Interviewer: The target is a nitroreductase from Actinomycetes: MNDFNATVINEFRSNNGHVETAGFGKNLVLLHTLGAKSAEPRISPLFALPDGDSWLIIGSFAGSPKTPDWVHNLRAHPESVAVEAPSENGIERLDTAVSEVEGDDWEPAWQKFIEASEQFLKYTETAQGRRFPIFRLTPAR

The starting design is an 83-residue minibinder: MSNLELLEKTVESLIKEVKEEYSGKEREELIKVLKKEYRLVEKMEKEGKKSSSLLDQLFMAIHEGDNPKDIVEALSDMLKKFQ

This is the structural model for those sequences.
């Protein structure tokens, strides 16, 4: 893990989910996965949209034509996924069920990300036609 | 700390990770590309171009990448339209 991600994670945890580093703000979660091959714990700070009691996350990798490793981790080990998120009681870690948004459900979910930030449209300019996978994370409790 | 200073430190950290995890010509090429990418951004910042929006996008790629090679490739793709 590089020093930048360590800084973001530490700030998230110490500042109730608000990260001023690089202007990330307060729309992050910390995604906990197991490495697809290694099965070692991984933490990924990600932009997330609240969706009822769930969160939506998107594998845009800032417009890279390559799918980020955390997507592969989710697909390989979907029962070992948790989220750290801000709550009324501070930062909480919640085990989550994972569902990939597929088929006709993808486009409405994608529109929610575009409405939240025009940056997601800019990401398509460099993604070389890659369709960004979207996942719904639903707390197990 | 400015966002350019943050990027410089982040690139130094990535170079350290490359030295630990890669070897041979791949190691040297990744380090070369990282330094070139940083110098391009530094030049754009000194020339007063739209580096602040680019810096935000670069940090978004860095935080989502799990290894230096994927990060280098993502940064290269973003920087192509400025070369």

Where does it sit on the target?

Designer: Every structure and binding outcome here comes from computation rather than experiment. Binder helices 1 and 3 gather around target F4, with binder H63 also reaching target F24 and P45. Next door, binder E64 hydrogen-bonds to target W70 and the backbone of target F61. Helix 4 lies across that same F61 and forms salt bridges with target K66 and E125.

Interviewer: Is the first trial, L6F+A61V, predicted to sacrifice binding strength?

Designer: Yes, predicted strength drops, so the start remains the current lead. Binder L6 rests against target F4, while binder A61 grazes target F61 and A62. The variant has no reliable pose. Either larger side chain might crowd the interface, but their effects cannot be separated.

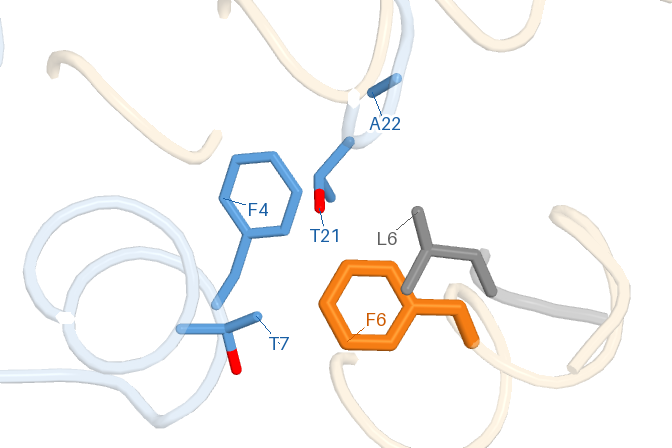
L6F beside target F4, T21 and A22, with the old side chain gray, the new one orange and target residues blue. Dashes in these pictures mark polar contacts in a single prediction; the text follows the consensus of the predictions, so the two can differ.

Interviewer: Would S53D+K81R make the binder better?

Designer: Probably, yes, and it becomes the current lead. Binder K81 forms a salt bridge with target E125, whereas R81 leans on target T126 and hydrogen-bonds to it. Binder position 53 has no lasting target contact in either form. Arginine's broad hydrogen-bonding tip is a plausible source of the gain, though neither change is tested alone.

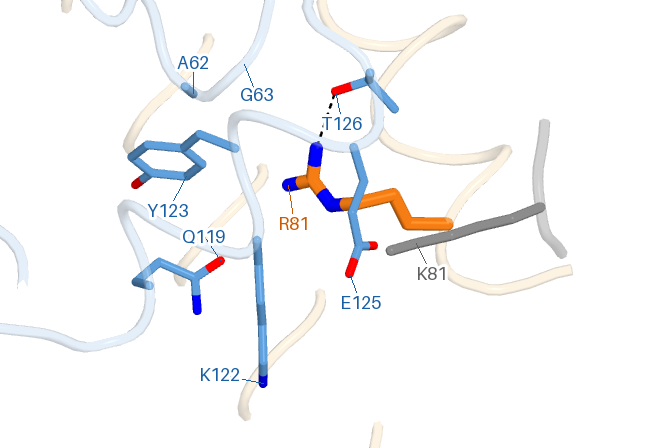
K81R near target K122, Y123, E125 and T126, with the old binder laid onto the new pose.

Interviewer: Determine whether predicted binding rises after F59Y+D70F.

Designer: No, it is predicted to fall sharply. Binder F59 sits among target F4, A22 and F24, and binder D70 pairs with target K66 while touching target F61. No dependable pose emerges afterward. A hydroxyl in a nonpolar patch could be costly, as could giving up the salt bridge.

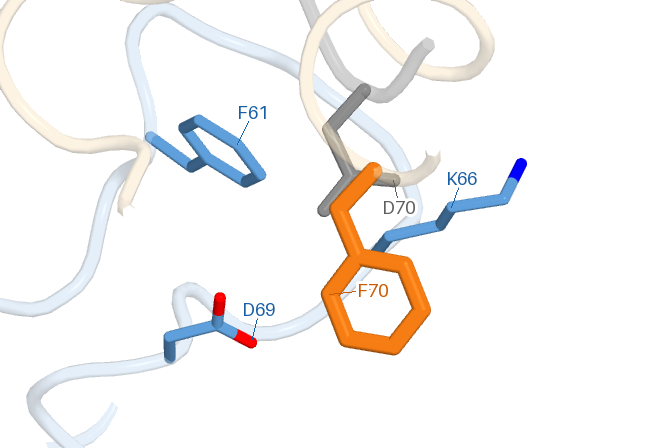
D70F with target F61, K66 and D69.

Interviewer: Tag the M78F variant as better, worse or a tie.

Designer: Worse, by prediction. Binder M78 only brushes target A62, and F78 finds no stable partner on the target. Binder D66 also loses its hydrogen bond to the backbone of target D69. The rigid ring may disturb how helix 4 settles while adding nothing at the interface.

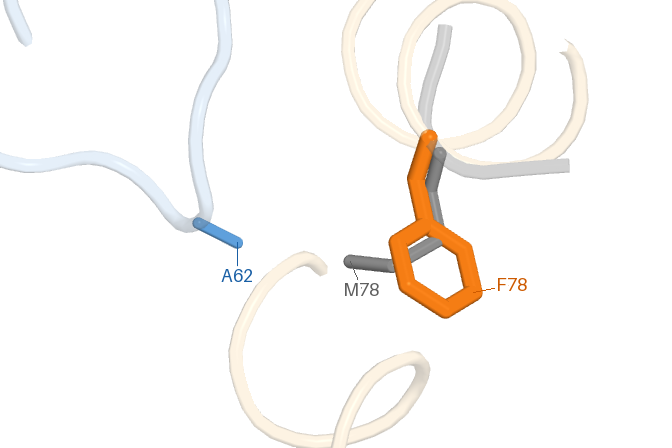
M78F beside target A62.

Interviewer: Explain what E64D does to binding in the model.

Designer: It impairs modelled binding. Binder E64 lies against target L46 and F61, bonding to the F61 backbone and to target W70. D64 bonds to the backbone of target F61 and A62 but loses both L46 and W70. The charge is the same, so the missing carbon's worth of reach seems to matter.

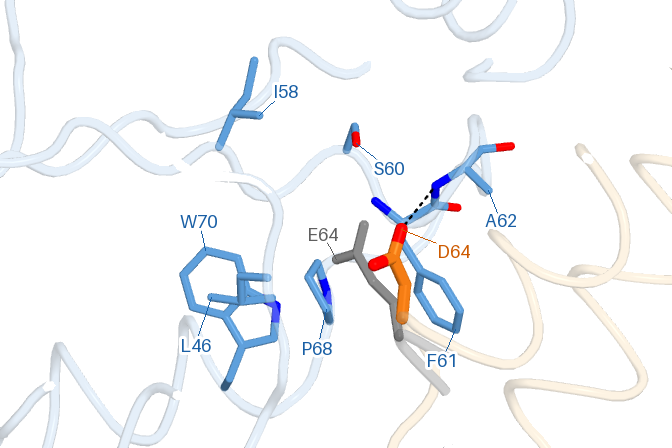
E64D among target L46, F61, A62 and W70.

Interviewer: Does N3Q+D66R sacrifice predicted strength?

Designer: Yes, binding is expected to weaken. Binder position 3 skims target A22 either way. Binder D66 sits near a like charge, target D69, but also bonds to its backbone. R66 loses that bond and meets another like charge, target R42, so the reversal may simply trade one repulsion for another. Helix 1 also loses contacts with target D3 and F4.

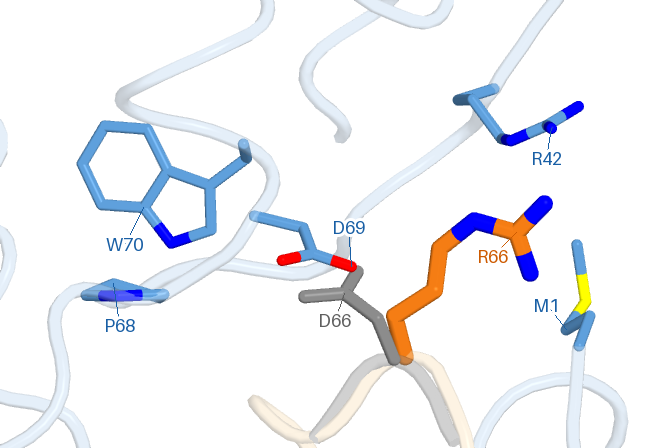
D66R with target R42 and D69.

Interviewer: Would A61Y+E64L improve the binder?

Designer: Probably not; it looks far worse, with no trustworthy pose. Leucine cannot make binder E64's hydrogen bonds to target F61 and W70. Tyrosine also puts a large ring where binder A61 just reaches target F61 and A62. Either change could be responsible.

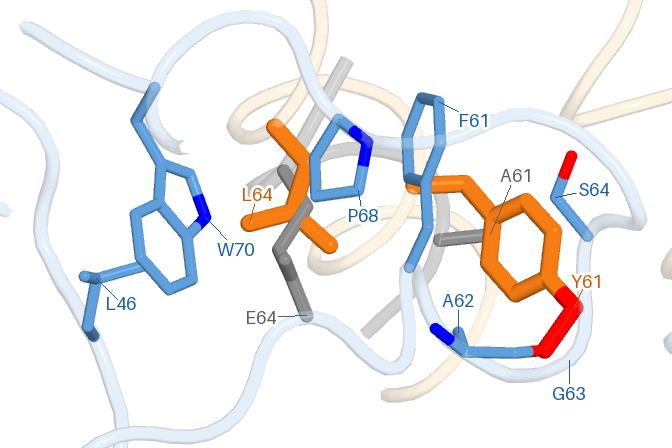
A61Y+E64L among target L46, F61, A62 and W70.

Interviewer: Determine whether computed binding rises after F59L+I62Y.

Designer: No, computed binding falls steeply. Binder F59 and I62 both press on target F4, and F59 also meets target A22 and F24. The variant cannot be placed with confidence. Shrinking one side chain while enlarging its neighbor may spoil the fit around that F4 ring.

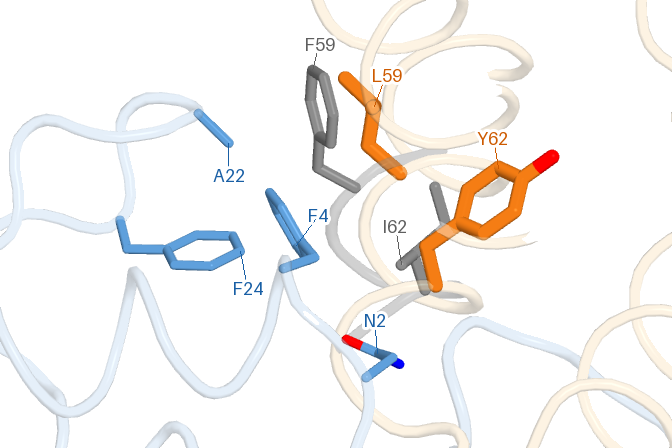
F59L+I62Y with target N2, F4, A22 and F24.

Interviewer: Which tag fits E64F: better, worse or tie?

Designer: Worse, by a wide predicted margin. There is no reliable pose to inspect, but phenylalanine cannot replace the glutamate's bonds to target W70 and the F61 backbone. As a lone change, this suggests that the site needs a polar partner despite its aromatic lining.

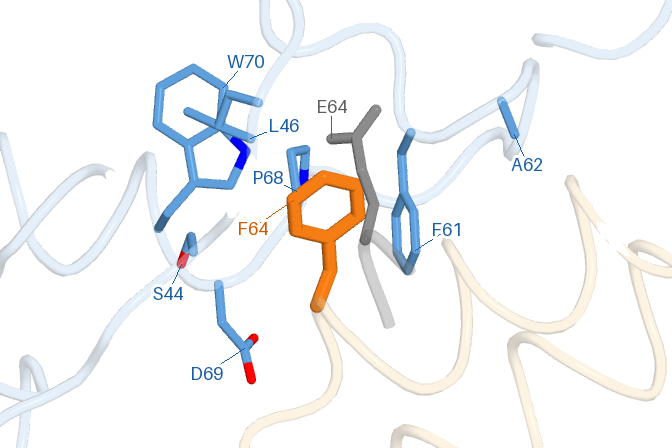
E64F among target L46, F61, P68 and W70.

Interviewer: Explain what D70V+A74T is expected to do to binding.

Designer: It is expected to impair it. Both binder positions still touch target F61, but V70 cannot form the salt bridge to target K66. Binder E73 takes over that pairing, while binder D66 and R81 lose hydrogen bonds to target D69 and T126, respectively. The replacement bridge apparently does not cover the losses.

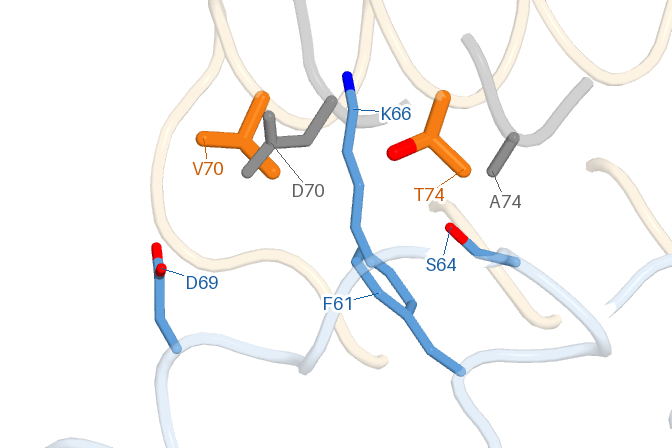
D70V+A74T with target F61, S64, K66 and D69.

Interviewer: Does F59W+E64F sacrifice modelled binding strength?

Designer: Yes, the modelled loss is large, and no convincing pose remains. Binder E64's hydrogen bonds go again, and a bigger ring replaces binder F59 beside target F4 and A22. E64F alone already does far worse, so this trial says little about tryptophan.

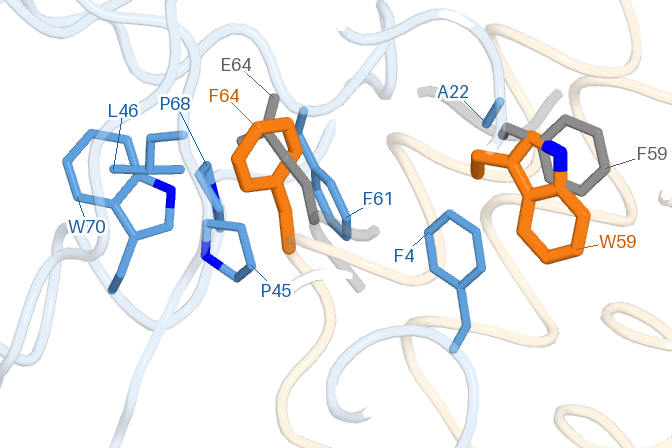
F59W+E64F with target F4, A22, L46, F61 and W70.

Interviewer: Would H63L make the binder better?

Designer: Probably, yes; it looks far better and becomes the current lead. Binder H63 touches target F4, F24 and P45 and bonds to the P45 backbone. L63 gives up that bond, keeps those neighbors and adds packing against target N5, V8 and L28. Its backbone bond to N5 survives. This largely greasy pocket seems to value nonpolar packing above histidine's hydrogen bond.

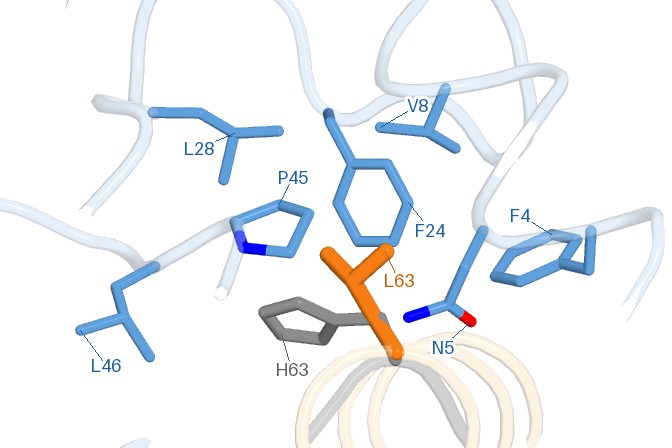
H63L among target F4, N5, V8, F24, L28 and P45.

Interviewer: Determine whether predicted binding rises after E64M+R81Y.

Designer: No, the prediction is a steep fall. Binder M64 still lies against target L46 and F61 but makes neither of the glutamate's hydrogen bonds. Binder R81, salt-bridged to target E125 in the current lead, becomes a tyrosine that hydrogen-bonds to E125 and touches target T126. The earlier trials make position 64 the likelier cause, though Y81 may contribute.

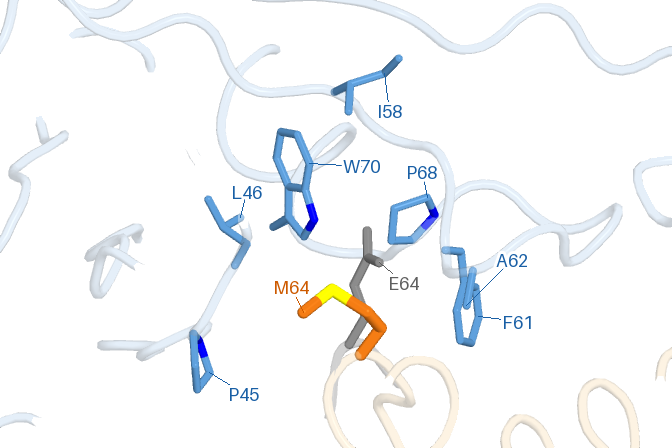
E64M among target L46, F61 and W70.

Interviewer: Tag E37A+M78V as better, worse or a tie.

Designer: Better, as computed, and it is now the current lead. Binder position 37, on helix 2, has no persistent target contact before or after. Binder M78 rests on target A62 in the previous lead, whereas V78 hardly reaches it. Elsewhere, binder Q57 gains target Q119 and binder D77 gains target T126, while other contacts lapse. The changed residues' own contacts do not explain the gain.

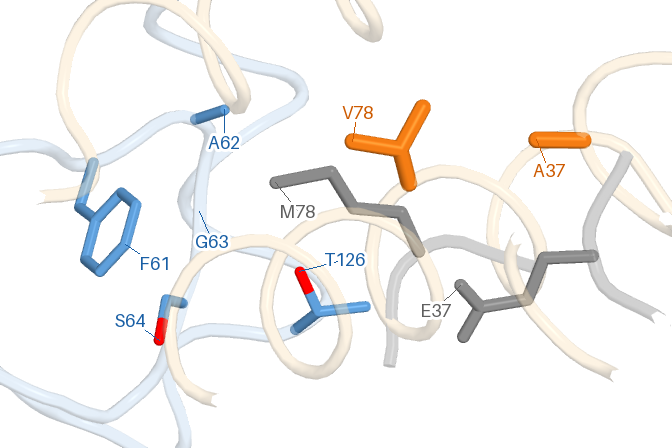
E37A+M78V, with target F61, A62 and T126 drawn.

Interviewer: Explain what A74W does to predicted binding.

Designer: It weakens predicted binding. Binder A74 sits against target F61. W74 bonds to the backbone of target F61 and A62 and spreads along the target's A62 to P65 loop and onto T126. However, binder Q57 and D77 lose their new contacts, and binder R81 loses a bond to the backbone of target A62. The ring may win its contacts by displacing its neighbors.

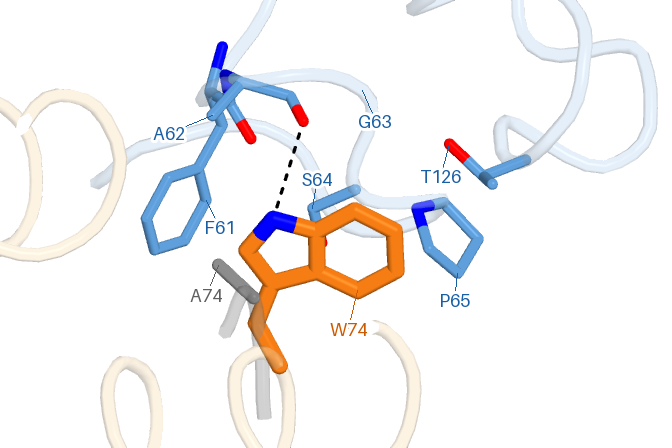
A74W beside target F61, A62, P65 and T126.

Interviewer: Does L63M sacrifice computed strength?

Designer: No, computed strength is about the same, and the current lead keeps L63. Both side chains touch target F4, F24 and P45, with methionine trading target V8 for L28 and L46. The pocket appears to accept either nonpolar shape.

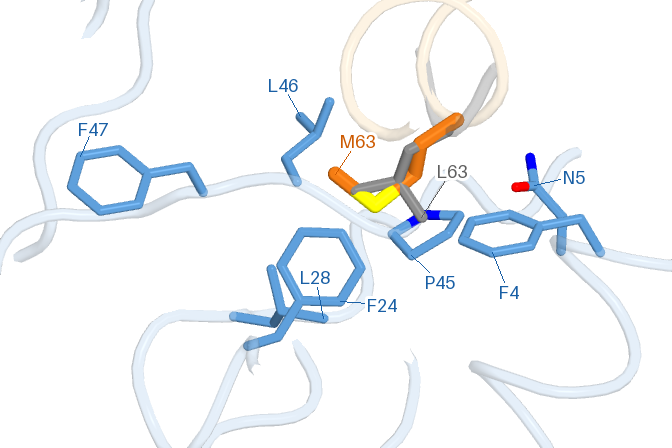
L63M among target F4, F24, L28, P45 and L46.

Interviewer: Would T10V+I62V make the binder better?

Designer: Probably not; it looks about unchanged and is not carried forward. Both binder positions contact target F4 before and after, so valine seems an adequate substitute on this side of the ring.

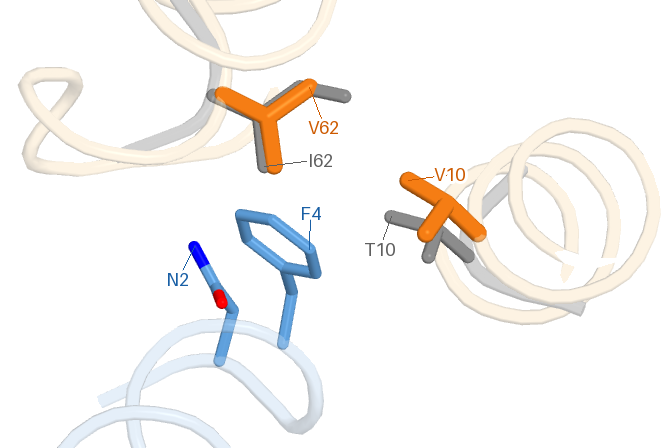
T10V+I62V with target N2 and F4.

Interviewer: Which design comes out best overall?

Designer: The one carrying E37A+S53D+H63L+M78V+K81R. It is predicted to bind far better than the start, with a confidently modelled interface. Its sequence is: MSNLELLEKTVESLIKEVKEEYSGKEREELIKVLKKAYRLVEKMEKEGKKSSDLLDQLFMAILEGDNPKDIVEALSDVLKRFQ

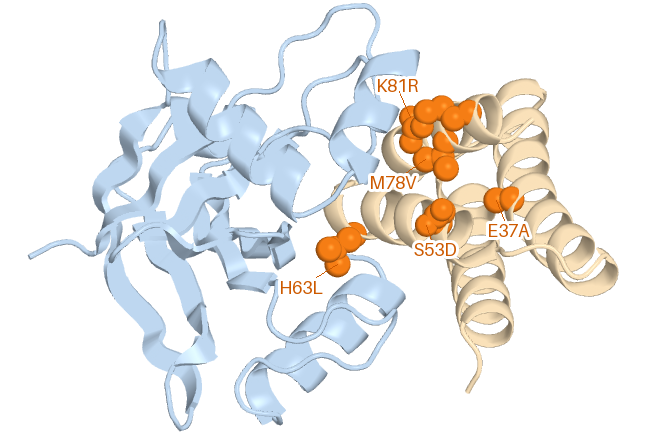
The whole final complex, with the target pale blue, the binder pale orange and side chains that differ from the start as orange spheres.

Interviewer: What does this target want from a binder?

Designer: The predictions favor two neighboring anchors of opposite character on helix 3. Binder position 63 wants a nonpolar side chain, leucine or methionine, in the pocket lined by target F4, F24 and P45. Position 64 wants glutamate, long enough to hydrogen-bond to both target W70 and the F61 backbone.

Around target F4, they favor keeping binder L6 and F59, with compact branched residues at 10 and 62. On helix 4, they favor D70 facing target K66, a small residue at 74 against target F61, and V78 and R81, although those last two each arrive with a companion change.

They argue against shortening binder E64 or making it nonpolar, and against large rings at binder 74 or 78. Reversing the charge at binder 66 also looks risky, since target R42 lies nearby as well as target D69.